Student: The target is acetone carboxylase from Agrococcus casei, possibly just one domain of it. Its sequence is: MTMLGFGSTPTYPQCSKTACREEAKWVVNWRNPKIHDADRIKQWAACDDHRDELYDFVAARDFPVSITPFGIEVSEI

The starting binder is a nanobody with this sequence: QVQLVESGGGLVQAGGSLRLSCAASGYSISHYDHGWYRQAPGKERELVAGINKVVGRTYYADSVKGRFTISRDNAKNTVYLQMNSLKPEDTAVYYCAAESDYFGDPDYWGQGTQVTVSS

Co-folded model of the target and the binder:
């Protein structure tokens, strides 16, 4: 039985940048070290257009940050 | 108006289980990361479990790993905390929170529900 057309959700994750609806191909993994342990990882989804901007926004605060392809697990940063 | 309402707390014997619910209104839970925090008397509030909106990645404090499970049901707009193998040191007020997308503290908090674990 197919689920097409019934209660459909987007088949792809969307970029986290405000008002962006592009497919996310990357995850920007980050944490605020003043409130997050090394394995408490927050995540923003990012399209190609917004990946570097979202990374740089975190990096400017000297917070731990990394970029991974969407679907790749990260244990610590 | 955003509101988070916790329920499911109570008195339970050590080794027992409780399931906390956090019913959200005024926003869709699919748009926020969520956390369960607890605060025991005389202690600071601490994060015990979190769930990310992006891929559903979960986080657990070392003290609860393997015993607690955070989950969500978007259709019911509700976040859950299943607490198994409860210990007296789990006694606290438990708060549900909608986490900020930015670097600071959570945007919204529930009123809390008391969990008391007796020996």
């Amino acid at each position: 039985m197919t689920m097409l057309g019934f209660g459909s959700t987007p088949t792809y994750p969307q970029c986290s940048k405000t008002a962006c609806r592009e497919e996310a191909k990357w995850v920007v993994n980050w944490r605020n070290p003043k409130i997050h342990d090394a394995d408490r990882i927050k995540q923003w989804a990012a399209c190609d257009d917004h990946r570097d901007e979202l990374y740089d926004f975190v990096a400017a605060r000297d917070f731990p940050v990394s970029i991974t392809p969407f679907g790749i697990e990260v244990s610590e940063i | 108006q955003v509101q988070l309402v916790e329920s499911g707390g109570g008195l339970v014997q050590a080794g027992g289980s409780l399931r906390l619910s956090c019913a959200a209104s005024g926003y869709s839970i699919s748009h926020y990361d969520h956390g369960w925090y607890r605060q025991a008397p005389g202690k600071e509030r601490e994060l015990v479990a979190g769930i990310n909106k992006v891929v559903g990645r979960t986080y657990y404090a070392d003290s609860v790993k393997g015993r607690f499970t955070i989950s969500r049901d978007n259709a019911k707009n509700t976040v859950y905390l299943q607490m198994n193998s409860l210990k007296p040191e789990d006694t606290a007020v438990y708060y549900c929170a909608a986490e900020s997308d930015y670097f600071g503290d959570p945007d919204y908090w529930g009123q809390g529900t008391q969990v008391t674990v007796s020996s």

Where does it sit on the target?

Tutor: It covers a target loop carrying D37, D39 and R40, the strand from K42 to A45, and hydrophobic residues including W30, F57, F63 and F70. The structures and binding effects are plausible, but all are computed and none is measured. Numbering runs sequentially along each chain, with no antibody scheme.

Student: What do D33A in CDR1 and N52E in CDR2 do in the first trial?

Tutor: They are predicted to be strongly deleterious. Binder D33 forms a salt bridge with target K42, while binder N52 hydrogen-bonds to target R40, Q43 and the I41 backbone. Alanine removes a charge, and glutamate cannot donate hydrogen bonds as an amide does. No reliable complex emerges, so the starting design remains the current lead.

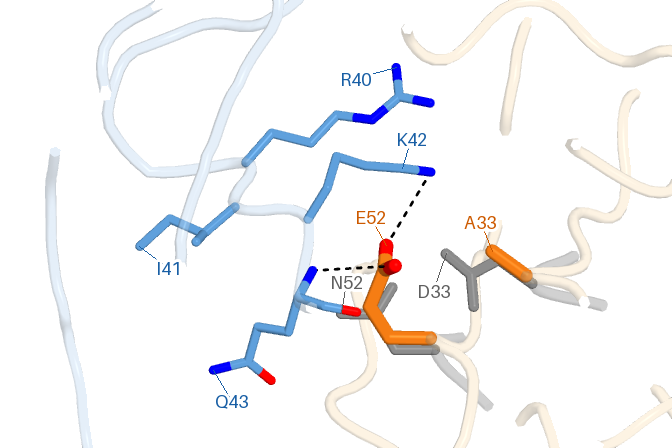
N52E and D33A with target R40, I41, K42 and Q43, showing old side chains in gray, new ones in orange and target residues in blue. Dashes in these pictures mark polar contacts in a single prediction; a bond that most other predictions lack is treated as absent in the text.

Student: And D33W with G104F in CDR3?

Tutor: That variant scores far below the current lead. Tryptophan cannot make the salt bridge to target K42, and phenylalanine replaces a flexible glycine that only grazes target I35. Lost charge or added bulk may matter, but the new contacts are uncertain.

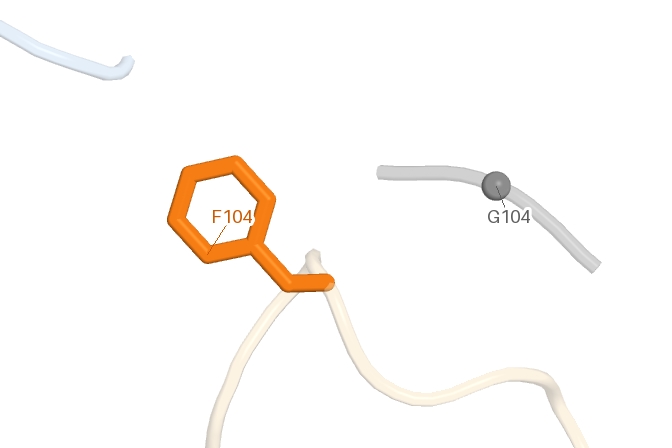
G104F laid onto the earlier design's pose, with no target residue close enough to draw.

Student: What about Y59T in CDR2 with G104T?

Tutor: This is expected to be a much weaker binder, with no settled placement. Binder Y59 hydrogen-bonds to target D37 and rests against D39 and R40, a span threonine probably cannot cover. A branched residue at binder position 104 might also strain CDR3.

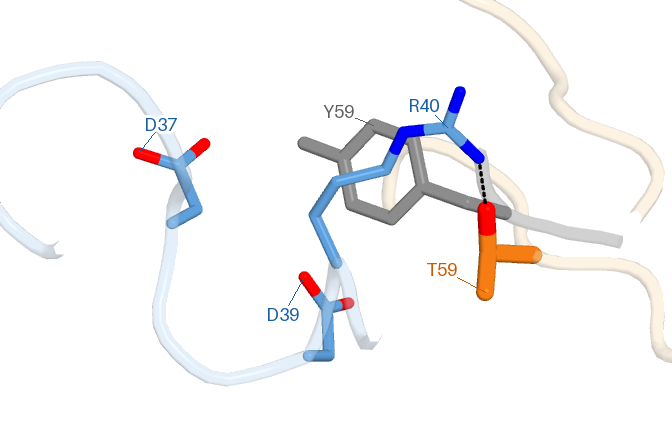
Y59T with target D37, D39 and R40.

Student: How do N52S and V55I, both in CDR2, fare?

Tutor: They underperform badly in silico, leaving the binding mode unclear. Serine may be too short for the hydrogen bonds of binder N52. Isoleucine enlarges a side chain lying against target F70, and the two effects cannot be separated.

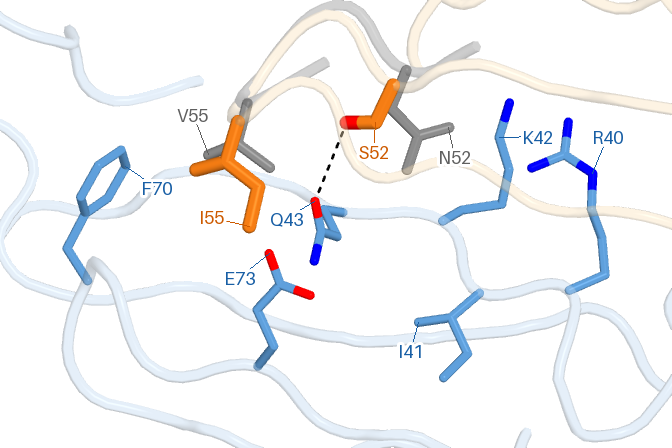
V55I and N52S with target R40, I41, K42, Q43, F70 and E73.

Student: What happens with G50N in CDR2 and F103T in CDR3?

Tutor: The variant is predicted to bind far worse. Binder G50 only brushes target R40, but binder F103 nestles among target W30, W44, F57, V58, R61 and F63, and its backbone hydrogen-bonds to target N32. Threonine would presumably leave much of that hydrophobic patch uncovered, though no dependable structure confirms it.

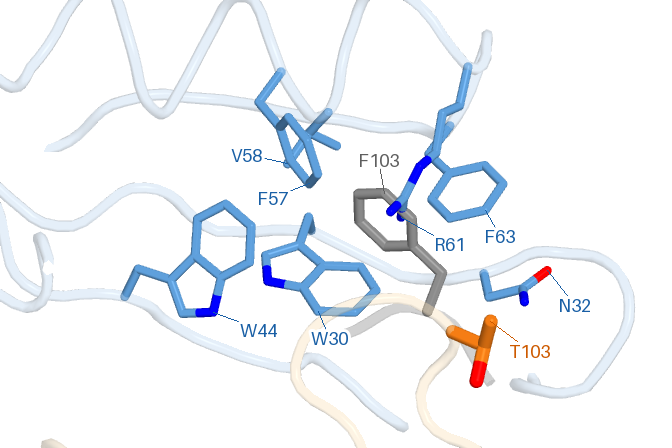
F103T with target W30, N32, W44, F57, V58, R61 and F63.

Student: And Y59E with F103Y?

Tutor: The pair scores far below the current lead and cannot be placed reliably. Glutamate would bring negative charge beside target D37 and D39, and tyrosine would add a hydroxyl to the hydrophobic patch. Either could be responsible.

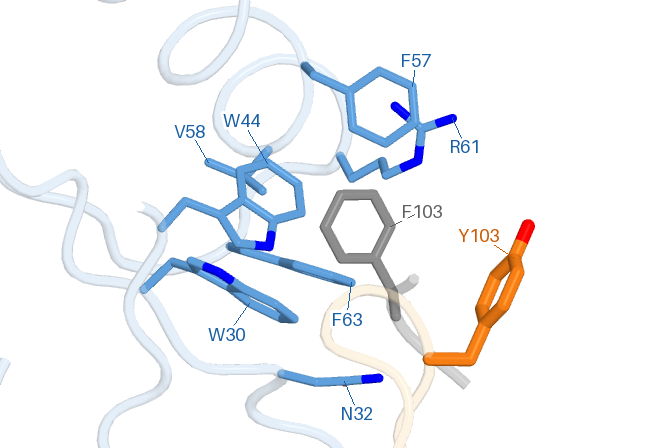
F103Y with target W30, N32, W44, F57, V58, R61 and F63.

Student: What about D33S with V54I in CDR2?

Tutor: They are predicted to be highly deleterious. Serine gives up the charge pairing with target K42. Binder V54 fits against target Q43, W44, A45 and F70, where an extra carbon might cause crowding, but there is no trustworthy complex to inspect.

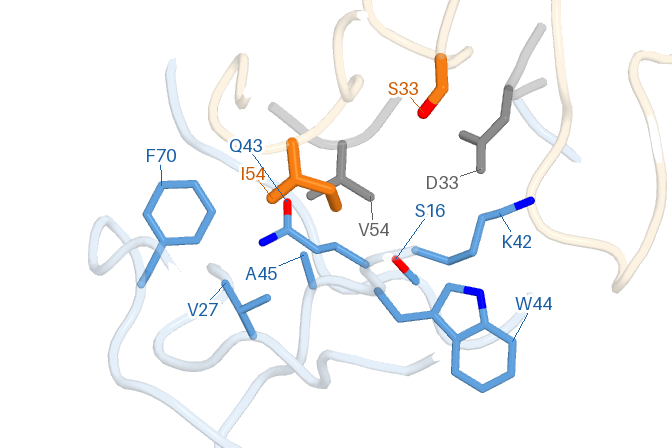
V54I and D33S with target residues including K42, Q43, W44, A45 and F70.

Student: How does the trial of R57H in CDR2 and Y102L in CDR3 go?

Tutor: It gives what is expected to be a far weaker binder, of uncertain orientation. Binder R57 lies along target I41, forms a salt bridge with E73 and hydrogen-bonds to the V74 backbone. Histidine, shorter and mostly uncharged, is unlikely to do all three. Binder Y102 only skims target W30 and F57, though its replacement may also count.

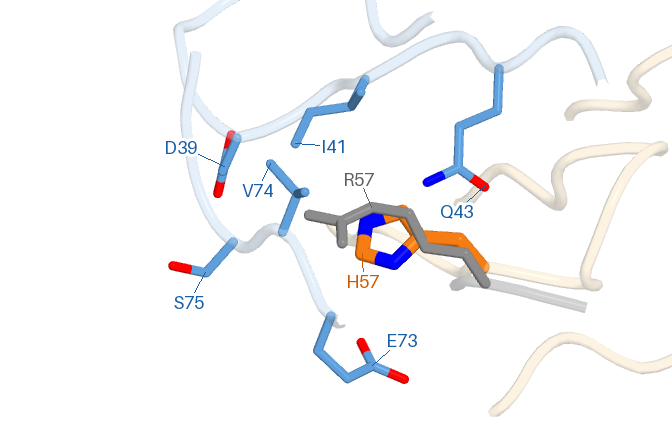
R57H with target D39, I41, Q43, E73, V74 and S75.

Student: And D33Q with Y59F?

Tutor: This variant greatly underperforms in silico, with no clear docking. Glutamine lacks the charge that pairs with target K42, and phenylalanine lacks the hydroxyl for bonding to target D37. That suggests at least one of these polar features matters.

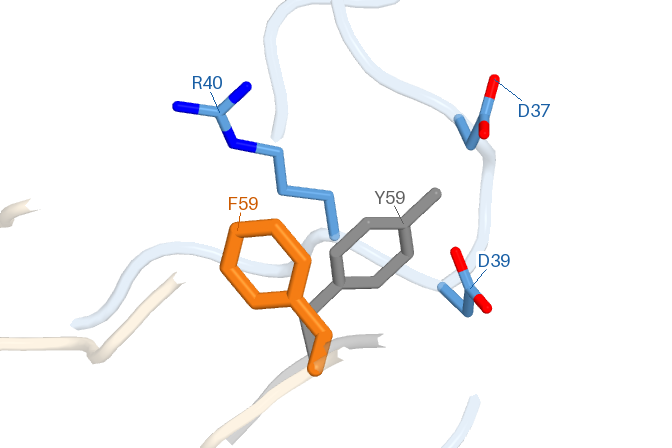
Y59F with target D37, D39 and R40.

Student: What do F103L and G104S do?

Tutor: Together they score far below the current lead. Leucine offers the target's hydrophobic patch less surface than phenylalanine, and serine may restrict the binder loop near target I35. Without a credible complex or single mutations, neither can be blamed alone.

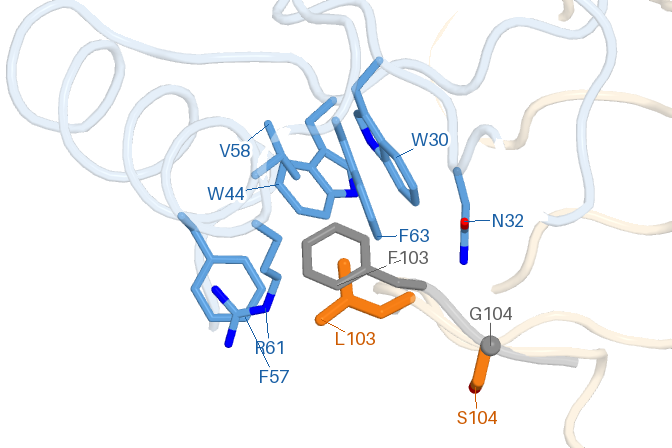
F103L and G104S with target W30, N32, W44, F57, V58, R61 and F63.

Student: What about R57V with F103N?

Tutor: That design is predicted to bind much worse, and its placement is unresolved. Valine cannot form the salt bridge to target E73, and asparagine's polar amide is probably a poor partner for the target's aromatic rings.

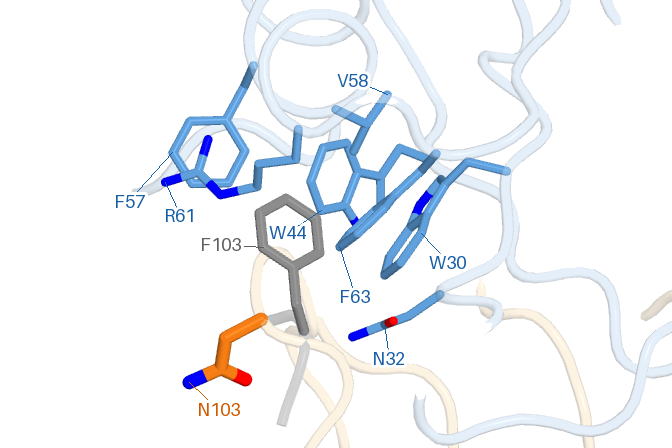
F103N with target W30, N32, W44, F57, V58, R61 and F63.

Student: How about V55K with Y59W?

Tutor: It scores below the current lead. Binder K55 keeps the contact with target F70 and adds a salt bridge to E73. Binder W59 still rests against target D39 and R40, but hydrogen-bonds to D39 instead of D37. The contacts don't readily explain the drop, so a new salt bridge is no guarantee of a gain.

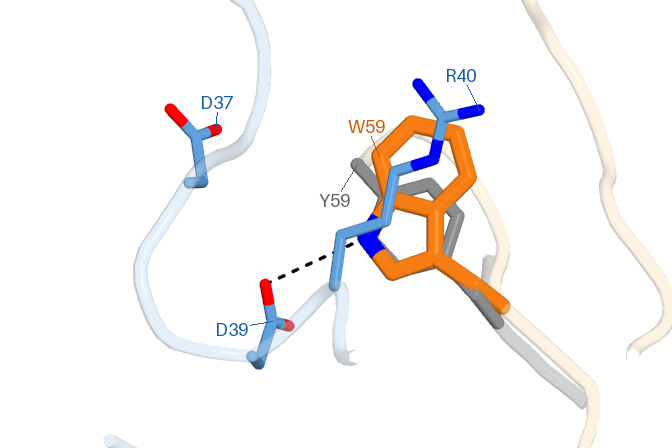
Y59W with target D37, D39 and R40.

Student: And F103L with D105Y, both in CDR3?

Tutor: This pair outperforms the starting design in silico and becomes the current lead. Binder L103 keeps the backbone hydrogen bond to target N32, but of the hydrophobic patch it holds only F63. Binder D105 has no steady contact, whereas Y105 leans on target I35. Elsewhere, binder E99 gains a salt bridge to target K42.

Since F103L also appears in the pair with G104S, the accompanying mutation evidently matters. The new contacts may offset leucine's smaller footprint, but nothing shows that leucine itself helps.

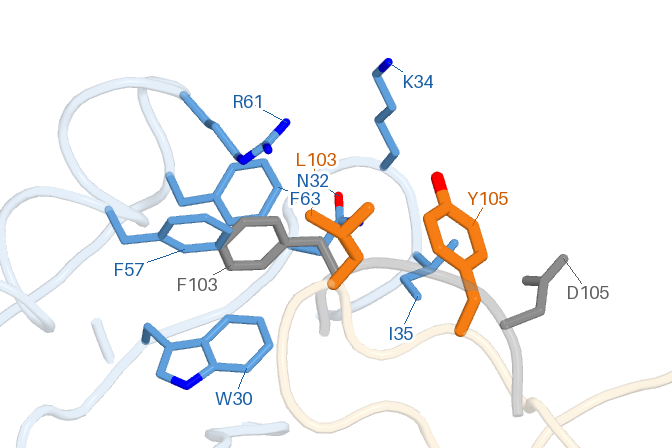
F103L and D105Y with target W30, N32, K34, I35, F57, R61 and F63.

Student: On that background, what do Y59E and Y102F do?

Tutor: They are predicted to be severely deleterious, and no convincing complex forms. In the current lead, binder Y59 lies against target D39 and R40, and binder Y102 against target F57. Phenylalanine keeps the ring, while glutamate loses it and faces an acidic stretch of loop. That makes Y59E the likelier cause, though it is again not isolated.

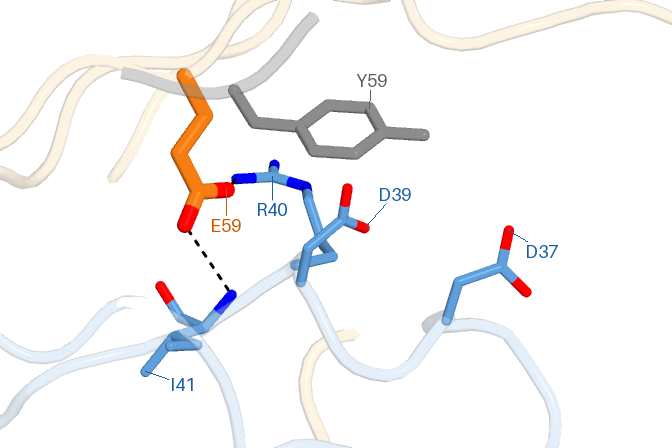
Y59E with target D37, D39, R40 and I41.

Student: What about K53S with V55L in CDR2?

Tutor: The variant is predicted to bind better, so both mutations join the current lead. Binder position 53 has no steady target contact before or after. Binder L55 keeps target F70 and also reaches G71, so a longer hydrophobic side chain may suit that spot. Binder V54 regains contact with target A45, binder Y59 its hydrogen bond to target D37, and binder L103 now meets target F57. The interface seems to resettle, and either mutation could contribute.

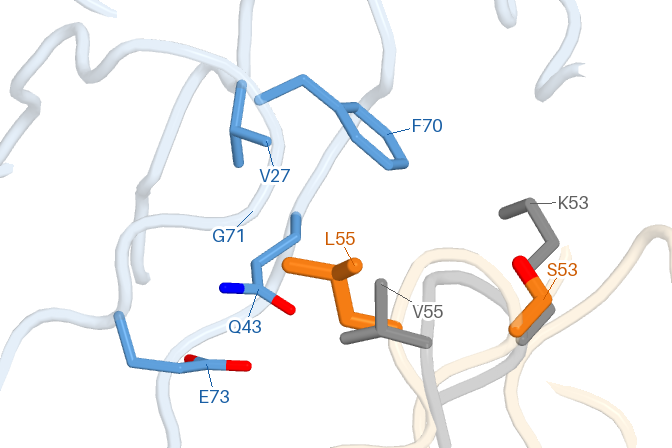
V55L and K53S with target V27, Q43, F70, G71 and E73.

Student: And D33F with N52I?

Tutor: This is expected to be a much weaker binder than the current lead, which stays. Neither hydrophobic side chain can reproduce the salt bridge to target K42 or the hydrogen bonds to target R40, I41 and Q43. That probably explains why it finds no well-defined position.

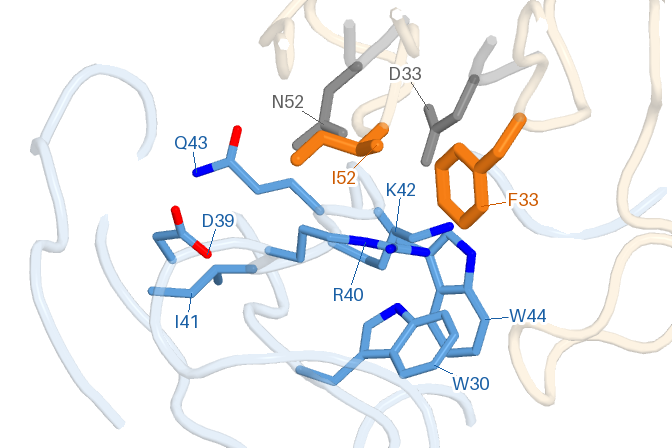
N52I and D33F with target residues including R40, I41, K42, Q43 and W44.

Student: Which design is best overall?

Tutor: The one carrying K53S, V55L, F103L and D105Y. It is predicted to bind far better than the start, with moderate confidence in its modelled interface. Its sequence is: QVQLVESGGGLVQAGGSLRLSCAASGYSISHYDHGWYRQAPGKERELVAGINSVLGRTYYADSVKGRFTISRDNAKNTVYLQMNSLKPEDTAVYYCAAESDYLGYPDYWGQGTQVTVSS

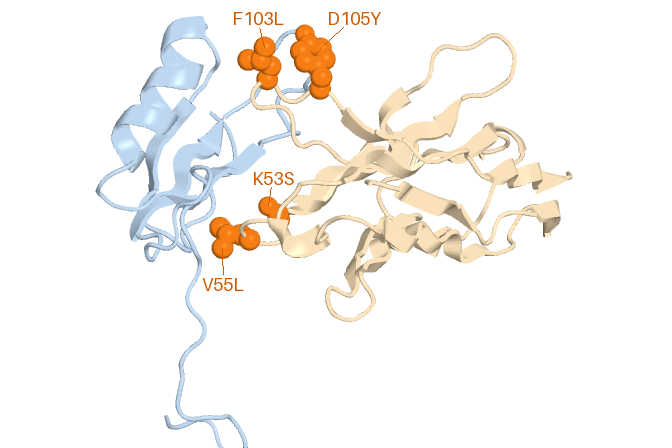
The whole final complex, with the target pale blue, the binder pale orange and side chains that differ from the start as orange spheres.

Student: So what does this target want from a binder?

Tutor: The predictions favor keeping a polar core: acidic D33 for target K42, the N52 amide for target R40, I41 and Q43, long, basic R57 for target E73, and the Y59 ring and hydroxyl for the target loop from D37 to R40. Binder E99 adds salt bridges to target R40 and K42, as binder K65 does to target D39.

Around that core they favor hydrophobic contacts: binder V54 and L55 near target F70, binder Y102 and L103 across target W44, F57 and F63, and binder Y105 on target I35.

They disfavor variants that replace binder D33, N52, R57, Y59 or G104, or put a polar group at position 103. Because every trial pairs two mutations, these preferences for single positions remain inferences.